A tryptophan on one strand of the target, two places along from a proline, is the landmark of the site explored here. The target is an HdeA/HdeB family protein from Hyphomicrobiales (possibly one domain of it), and the binder is an antibody Fv. All structures and outcomes come from a prediction model, so real binding may differ.

Target sequence: MKQLVLTAAIVLATSTTLMAQGRPDSLMMTCAQAAGLVRSSGAAVVGTGPRLYDRYVSTKAYCTPMQYIDPAWVATRDVQACNIGYLCKEQTLEFNR

Starting design: VH: EVQLQESGPSLVKPSQTLSLTCSVTGDSITSNAWSWIRKFPGNKLEYMGYISGGGRTYYHPSLKSRISITRDTSKNQYYLQLNSVTTEDTATYYCARFDTDYWGQGTSVTVSS VL: DIVLTQSPATLSVTPGDSVSLSCRASQSVSDFLHWYQQKSHESPRLLIKYASESVSGIPSRFSGSGSGTDFTLSINSVETEDFGMYFCQQDYYPTRTFGGGTKLEIK

Predicted complex (target, then binder):
């Protein structure tokens, strides 16, 4: 009976950890992990500091047709300027032209 | 299919500015980032820098004082300017997409009196 | 800066041989290492990305392995069109660097 109760507690703790996990934080990851997440997912929302986050993409295919991509560089645990992937950027529009 | 082609002079005098053009077809230069890379005699490759789809630039630290990468989105072209060249800038110059999956054919540039 | 040391500098082989080319990084670059082929009078061509990922349009006789500091490009059954220069390149750190290259030549 003790072993069954311990097993149930471990499962609940594991489930709670998964449910409580927010967006990935680049400062808690290596560059390999952060860029790998974007590369494997195609697109990922990644935190880059307290209340700082962006959506990073692996290719332009994960942007809207009107958007452009720029290489994105973020701080990670091991590298200050990790090439994590791309940001989708809005073009600067000359409205009424 | 994406294609890149370098153009510009094959001979430049020392202390002058080297200016090269990369013409891109099959992709919009605002859809990706675009690089300049050079190969010295003796097969040494050097990554020079890039211009992003939004127009931001990165330059190799050793070139930062003399390099400029610019673009003309209406022509779908981007450009290299390298100021104050010496004979050590003699190389084959390539344009390439940022991920280096597409390269131009290269253009040979000699810096000589 | 990350130094990539390729060995051997020259590799002389007969078509049909299988070969391995080495790239060693001065510090870990994880799997952020890419392989290029450059034949005479041609531009570089991407062969392998991220140490071992295949590239569309590249013959399956090319494969890559390794991570961290030690990387290998393998060519099973070298063909006559495979002779030329081979370069490794890392982009784990902000300044991209290339290896010095290995020349693959006919014996």
């Amino acid at each position: 009976m003790k072993q069954l109760v311990l097993t149930a507690a471990i499962v609940l703790a594991t489930s709670t950890t998964l449910m409580a996990q927010g967006r990935p934080d680049s400062l808690m990851m290596t560059c390999a992990q952060a860029a790998g997440l974007v590369r494997s997912s195609g697109a990922a929302v990644v935190g880059t500091g307290p209340r700082l986050y962006d959506r990073y993409v692996s290719t332009k295919a994960y942007c809207t047709p009107m958007q452009y991509i720029d290489p994105a560089w973020v701080a990670t645990r091991d590298v200050q300027a990790c090439n994590i992937g791309y940001l989708c950027k809005e073009q600067t529009l000359e409205f009424n032209r | 299919e994406v294609q890149l082609q370098e153009s510009g002079p094959s001979l430049v005098k020392p202390s002058q500015t080297l200016s090269l053009t990369c013409s891109v077809t099959g992709d919009s230069i605002t859809s990706n980032a675009w690089s300049w890379i050079r190969k010295f005699p003796g097969n040494k490759l050097e990554y020079m820098g890039y211009i992003s789809g939004g127009g931001r630039t990165y330059y190799h630290p050793s070139l930062k004082s003399r390099i400029s990468i610019t673009r003309d989105t209406s022509k779908n072209q981007y450009y290299l300017q390298l100021n104050s060249v010496t004979t050590e800038d003699t190389a084959t110059y390539y344009c390439a997409r940022f991920d280096t999956d597409y390269w131009g054919q290269g253009t040979s540039v000699t810096v000589s009196s | 800066d990350i130094v990539l040391t390729q060995s051997p500098a020259t590799l002389s082989v007969t078509p049909g041989d299988s070969v391995s080319l080495s790239c060693r990084a001065s510090q870990s670059v994880s799997d952020f290492l890419h392989w290029y082929q450059q034949k005479s009078h041609e531009s570089p061509r991407l062969l392998i990305k991220y140490a071992s990922e295949s590239v569309s349009g590249i013959p399956s006789r090319f494969s890559g392995s390794g991570s961290g500091t030690d990387f290998t490009l393998s060519i099973n059954s070298v063909e006559t069109e495979d002779f030329g220069m081979y370069f490794c390149q890392q982009d784990y750190y902000p300044t991209r660097t290339f290896g010095g290259g290995t020349k693959l030549e006919i014996k």

Binder residues are marked VH or VL and numbered sequentially along each chain. Each step makes one replacement in the parent, the best design so far.

## Step 1: VH Ser52→Asp

VH Ser52, in CDR-H2, hydrogen-bonds to target Asp70. What happens with a carboxylate in its place?

Prediction: The replacement is very harmful. The model finds no reliable pose. Asp is larger than Ser, lacks its hydrogen-bond donor and brings like charges together, and any of these could be responsible.

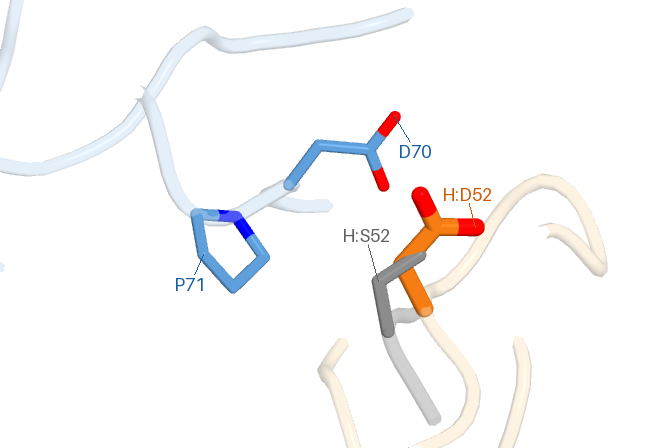
VH Ser52→Asp near target Asp70 and Pro71, with the old side chain gray, the new one orange and target residues blue. In every panel, a dashed line is a polar contact in that particular model; the text follows the consensus of the predictions, so the two can differ.

## Step 2: VH Asn32→Asp

VH Asn32, in CDR-H1, rests against target Ile69. How does an acid of the same shape fare?

Prediction: This change is harmless but no improvement, so the parent stays. The Ile69 contact persists, while target Lys60 gains a salt bridge with VH Asp27 and a hydrogen bond with VH Ser31. New polar contacts evidently need not add up to a benefit.

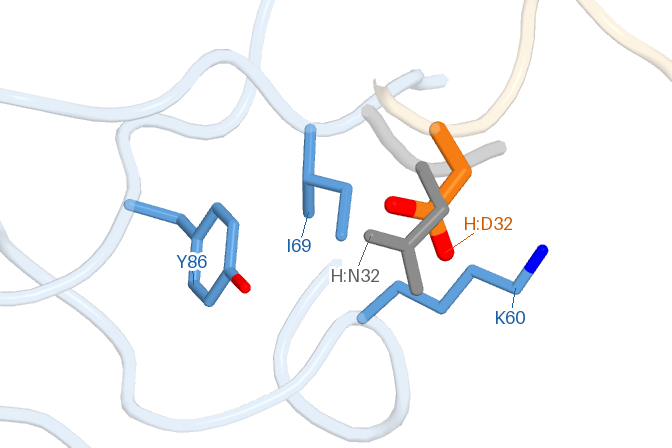
VH Asn32→Asp with target Lys60, Ile69 and Tyr86.

## Step 3: VH Tyr50→Trp

VH Tyr50, in CDR-H2, lies against target Pro71 and Trp73 and hydrogen-bonds to the latter. What does a larger ring do?

Prediction: The swap is neutral and is not kept. Trp covers both residues without the hydrogen bond, suggesting that ring packing is what counts here.

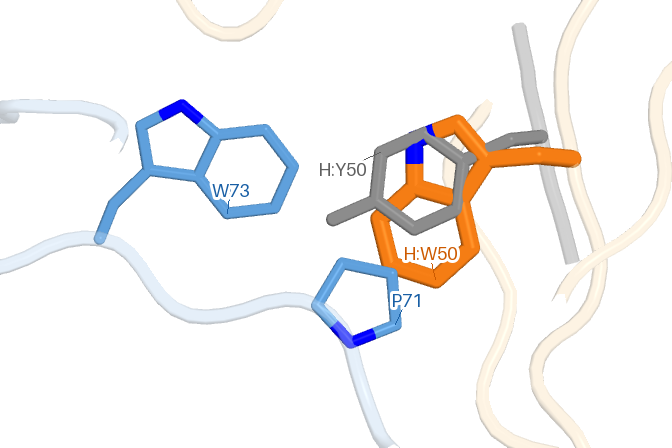
VH Tyr50→Trp beside target Pro71 and Trp73.

## Step 4: VH Gly54→Ser

The backbone of VH Gly54, in CDR-H2, hydrogen-bonds to target Asp70. What comes of adding a small polar side chain?

Prediction: Ser proves harmless, though it does not displace the parent. It keeps the backbone bond, adds a side-chain bond to Asp70 and touches target Tyr68. The position appears to have some room to spare.

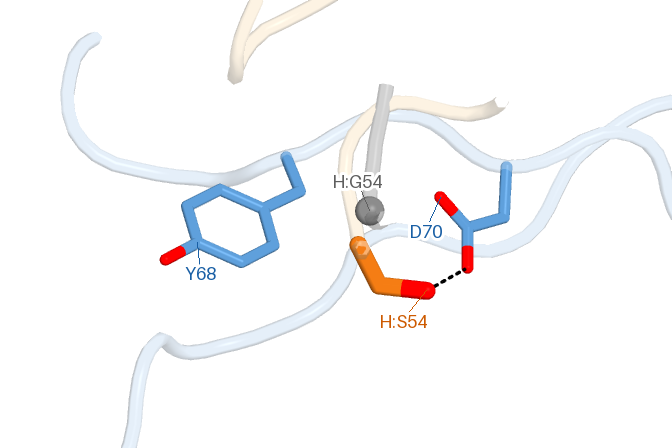
VH Gly54→Ser with target Tyr68 and Asp70.

## Step 5: VH Ser52→Tyr

The hydroxyl of VH Ser52 bonds to target Asp70. Can a hydroxyl on an aromatic ring do that job?

Prediction: Tyr is severely harmful. No dependable pose emerges, probably because the ring needs far more space and carries its hydroxyl too far out.

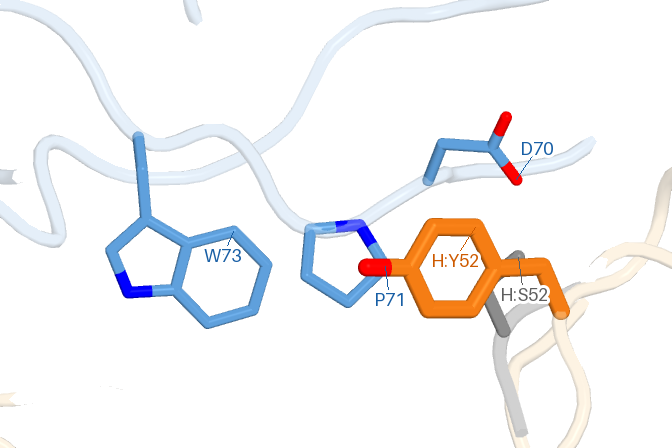
VH Ser52→Tyr near target Asp70, Pro71 and Trp73.

## Step 6: VH Gly53→Pro

VH Gly53, in CDR-H2, also makes a backbone hydrogen bond to target Asp70. How does the loop respond to a rigid residue?

Prediction: The effect is strongly harmful. The complex can no longer be modelled with confidence. Proline adds bulk and restricts the backbone, which may distort a turn that depends on glycine.

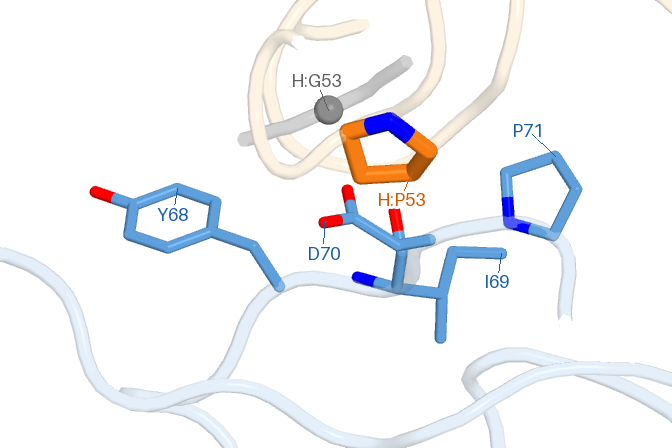
VH Gly53→Pro, laid onto the parent's pose, with target Tyr68, Ile69, Asp70 and Pro71.

## Step 7: VH Ser52→His

Like VH Ser52, histidine can donate a hydrogen bond. Can it take over the link to target Asp70?

Prediction: His is very harmful, and the pose is again uncertain. Since acidic, aromatic and donor side chains all fare badly here, limited space is the likeliest shared cause.

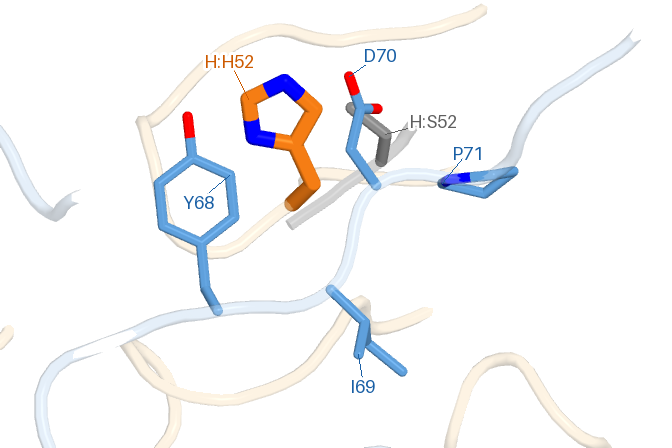
VH Ser52→His with target Tyr68, Ile69, Asp70 and Pro71.

## Step 8: VH Tyr50→Phe

VH Tyr50 meets target Pro71 and Trp73 with its ring and also hydrogen-bonds to Trp73. What if the hydroxyl goes?

Prediction: Removing it is helpful, and this design becomes the parent. Phe keeps both packing contacts. The backbone bonds from VH Gly53 and Gly54 to target Asp70 disappear, while VL Asp91 gains one to target Asn83. A compact, nonpolar ring may settle against this patch better than Tyr or Trp.

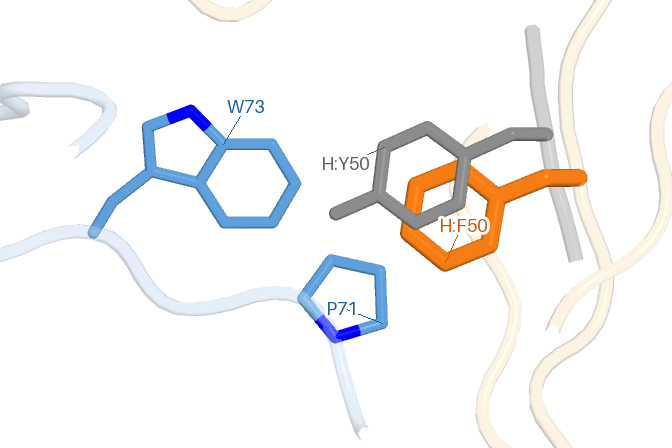
VH Tyr50→Phe beside target Pro71 and Trp73.

## Step 9: VH Phe98→Asn

VH Phe98, in CDR-H3, presses on target Pro71 and Tyr86. How does a small amide serve here?

Prediction: The amide is harmful. It only grazes Pro71 and leaves Tyr86, and the salt bridge from VL Glu53 to target Arg39 is lost. These target rings seem to need a broad hydrophobic partner.

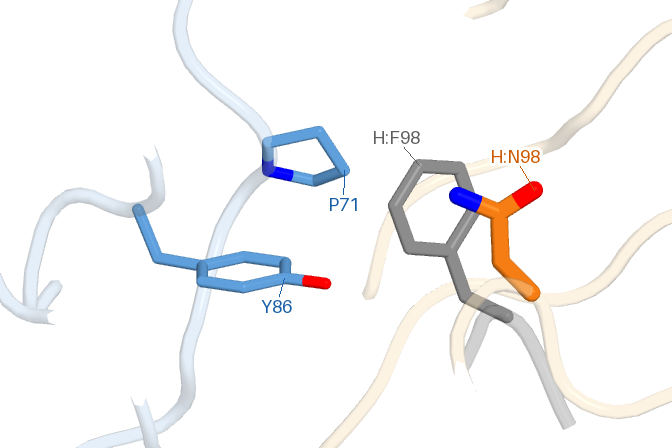
VH Phe98→Asn with target Pro71 and Tyr86.

## Step 10: VL Pro94→Phe

In the parent, VL Pro94 of CDR-L3 touches target Trp73 and Ala81. What follows from an aromatic residue here?

Prediction: Phe is helpful and is carried forward. It keeps both contacts and adds a backbone-to-backbone hydrogen bond with Ala81, while VH Phe98 now reaches Trp73. The gain may come from fuller coverage of the tryptophan and from the backbone NH that proline lacks.

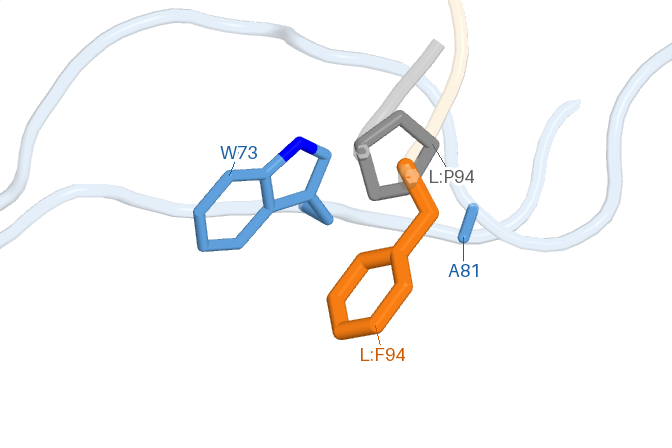
VL Pro94→Phe beside target Trp73 and Ala81.

## Step 11: VL Phe32→Leu

VL Phe32, in CDR-L1, sits against Ala35 on a target helix. Is one hydrophobic side chain as good as another?

Prediction: Leu turns out to be very harmful. It still touches Ala35, VL Ser30 now meets target Ala32, and VL Tyr92 bonds to target Asp78. These contacts do not explain the drop, though the flat ring may fill the space better.

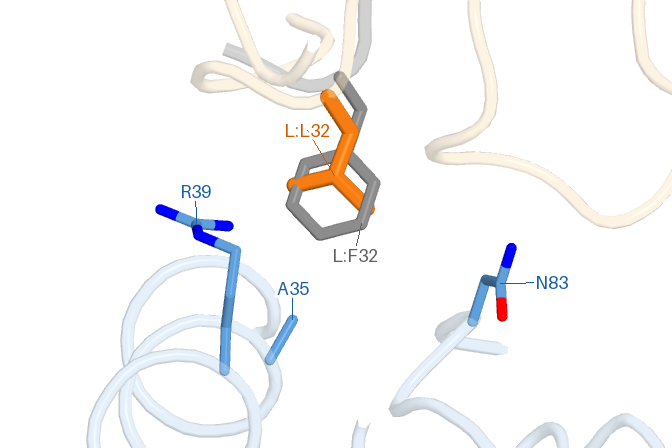
VL Phe32→Leu with target Ala35, Arg39 and Asn83.

## Step 12: VL Tyr92→Ser

VL Tyr92, in CDR-L3, covers target Cys31 and Ala32, hydrogen-bonds to the Ala32 backbone and pairs its own backbone with that of target Asn83. What does a much shorter side chain do?

Prediction: Shortening it is severely harmful. Only the Asn83 bond survives, and VL Phe94 loses its hold on target Ala81. The ring probably both covers the helix and steadies its own loop.

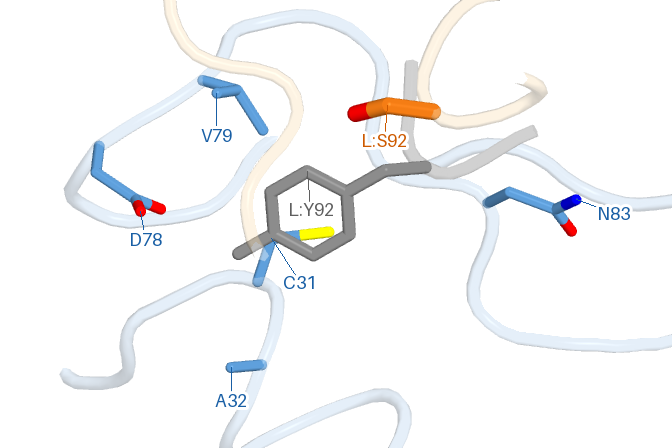
VL Tyr92→Ser with target Cys31, Ala32, Asp78, Val79 and Asn83.

## Step 13: VH Gly53→Val

In the current parent, VH Gly53 merely brushes target Tyr68. How does a branched side chain fit?

Prediction: Val is strongly harmful. It touches target Asp70 and makes a backbone bond to it, and VH Ser31 reaches Tyr68. However, VH Arg56 loses its salt bridge with Asp70, VH Asn32 leaves target Ile69, and the VH Thr30 backbone bond to target Gln91 breaks. The added bulk appears to shift the neighbouring loops.

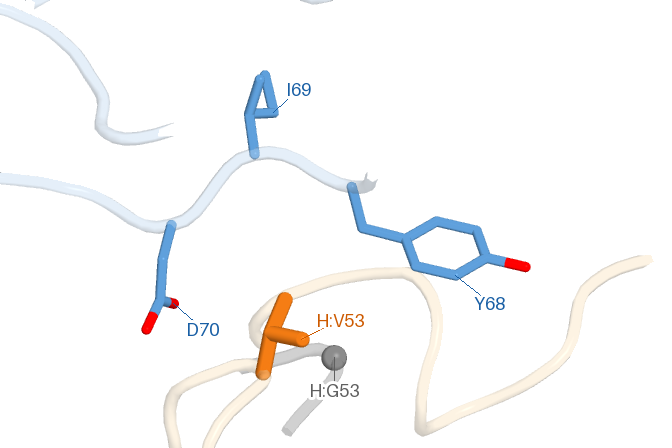
VH Gly53→Val with target Tyr68, Ile69 and Asp70.

## Step 14: VL Asp31→Asn

VL Asp31, in CDR-L1, forms a salt bridge with target Arg39. What happens when the shape stays and the charge goes?

Prediction: Neutralizing it is very harmful. Asn scarcely reaches Arg39. VL Tyr92 gains a bond to target Asp78, but backbone bonds to target Ala81, Asn83 and Gln91 are lost. The salt bridge may help position the whole Fv.

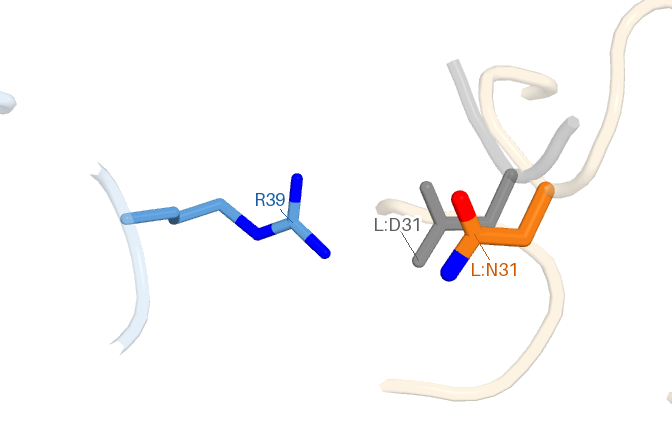
VL Asp31→Asn opposite target Arg39.

## Step 15: VH Gly53→Ala

VH Gly53 makes only faint contact with target Tyr68. What does a single methyl group change?

Prediction: Even this is severely harmful. Ala rests on Tyr68 and makes a backbone bond to target Asp70, but the backbone bonds to target Gln91 and Ala81 vanish. Together with Pro and Val, this suggests that the turn needs glycine's small size or flexibility.

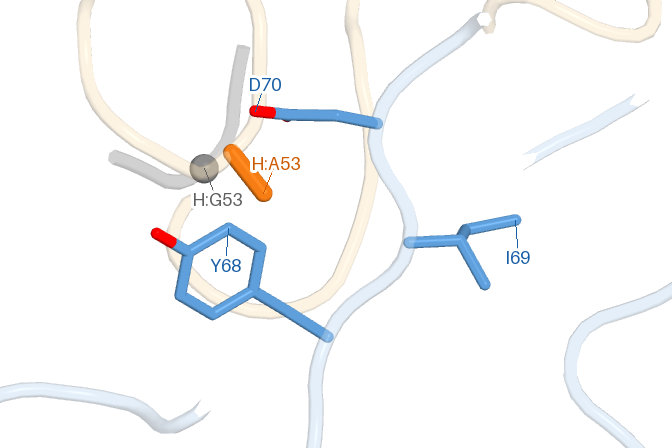
VH Gly53→Ala with target Tyr68, Ile69 and Asp70.

## Step 16: VL Asp91→Asn

VL Asp91, in CDR-L3, hydrogen-bonds to target Asn83 through its backbone. Does its charge matter?

Prediction: The replacement is harmless, with no gain, so the parent stands. The bond remains, as expected for one made by the backbone. Other contacts reshuffle, with VH Arg56 replacing VH Phe50 and Phe98 against target Trp73.

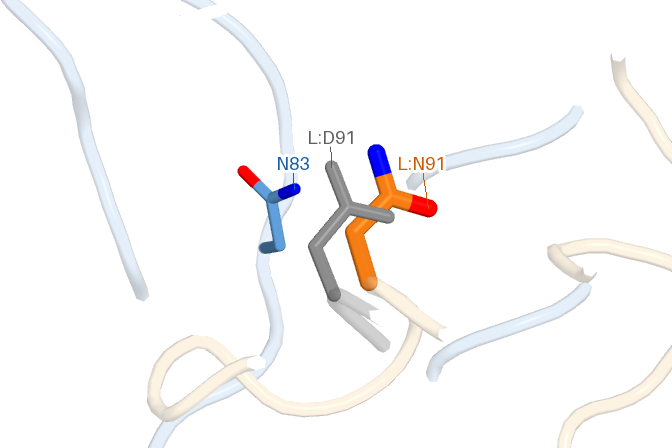
VL Asp91→Asn beside target Asn83.

## Step 17: VL Asp31→Glu

VL Asp31 pairs with target Arg39. What if the charge stays and the side chain lengthens?

Prediction: The longer acid is very harmful. It makes no stable contact with the target, and backbone bonds to target Asn83 and Gln91 are lost. Taken with Asn, this implies that both charge and reach matter.

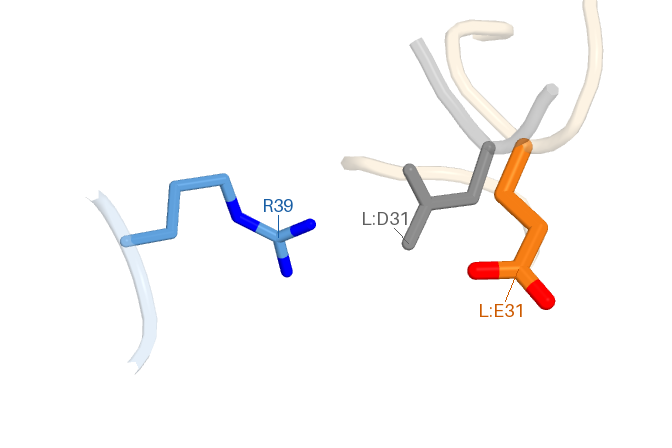
VL Asp31→Glu opposite target Arg39.

## Step 18: VH Asn32→Trp

VH Asn32 touches target Ile69. How does a large aromatic side chain fare in this spot?

Prediction: Trp is helpful and is kept. It spans Ile69 and target Lys60, probably offering nonpolar surface that neither Asn nor Asp can. That benefit seems to outweigh VH Arg56 coming close to the like charge of target Lys89.

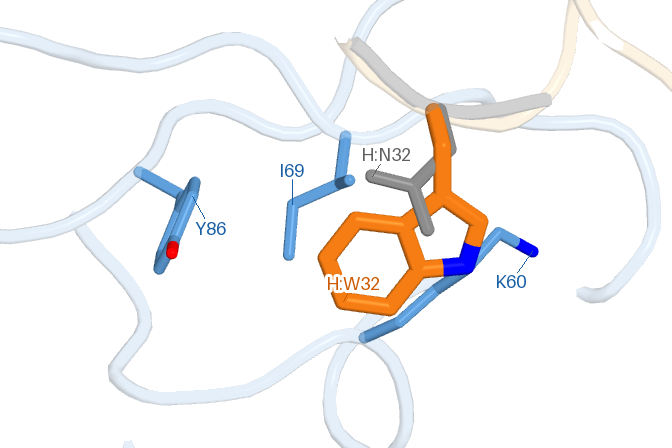
VH Asn32→Trp with target Lys60, Ile69 and Tyr86.

## The resulting design

The best design combines VH Tyr50→Phe, VL Pro94→Phe and VH Asn32→Trp. It is predicted to be far better than the start, with a confidently modelled interface.

Final design: VH: EVQLQESGPSLVKPSQTLSLTCSVTGDSITSWAWSWIRKFPGNKLEYMGFISGGGRTYYHPSLKSRISITRDTSKNQYYLQLNSVTTEDTATYYCARFDTDYWGQGTSVTVSS VL: DIVLTQSPATLSVTPGDSVSLSCRASQSVSDFLHWYQQKSHESPRLLIKYASESVSGIPSRFSGSGSGTDFTLSINSVETEDFGMYFCQQDYYFTRTFGGGTKLEIK

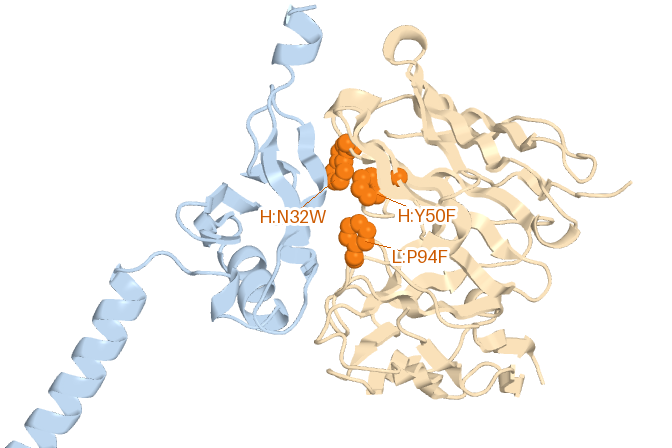
The whole final complex, with the target pale blue, the binder pale orange and the side chains that differ from the start as orange spheres.

## What this target wants

The predictions favor aromatic coverage of the target's strands. Phe at VH 50 and VH 98 meets target Pro71 and Trp73, with VH 98 also reaching Tyr86. Phe at VL 94 covers target Trp73 and Ala81, and Trp at VH 32 spans target Lys60 and Ile69. Against the helix bearing target Cys31, Ala32 and Ala35, they favor keeping VL Tyr92 and VL Phe32.

The favored polar contacts are precise. Target Arg39 pairs with a short acid at VL 31, alongside VL Glu53. Target Asp70 takes a hydrogen bond from VH Ser52 and a salt bridge from VH Arg56, with glycine retained at VH 53. VH 54 tolerates Ser and VL 91 tolerates Asn, without gain.

The predictions argue against enlarging VH 52 or VH 53, changing the charge or length of VL Asp31, and giving up the rings at VH 98, VL 32 or VL 92. An added contact is not enough to recommend a replacement, so check what the rest of the interface loses in return.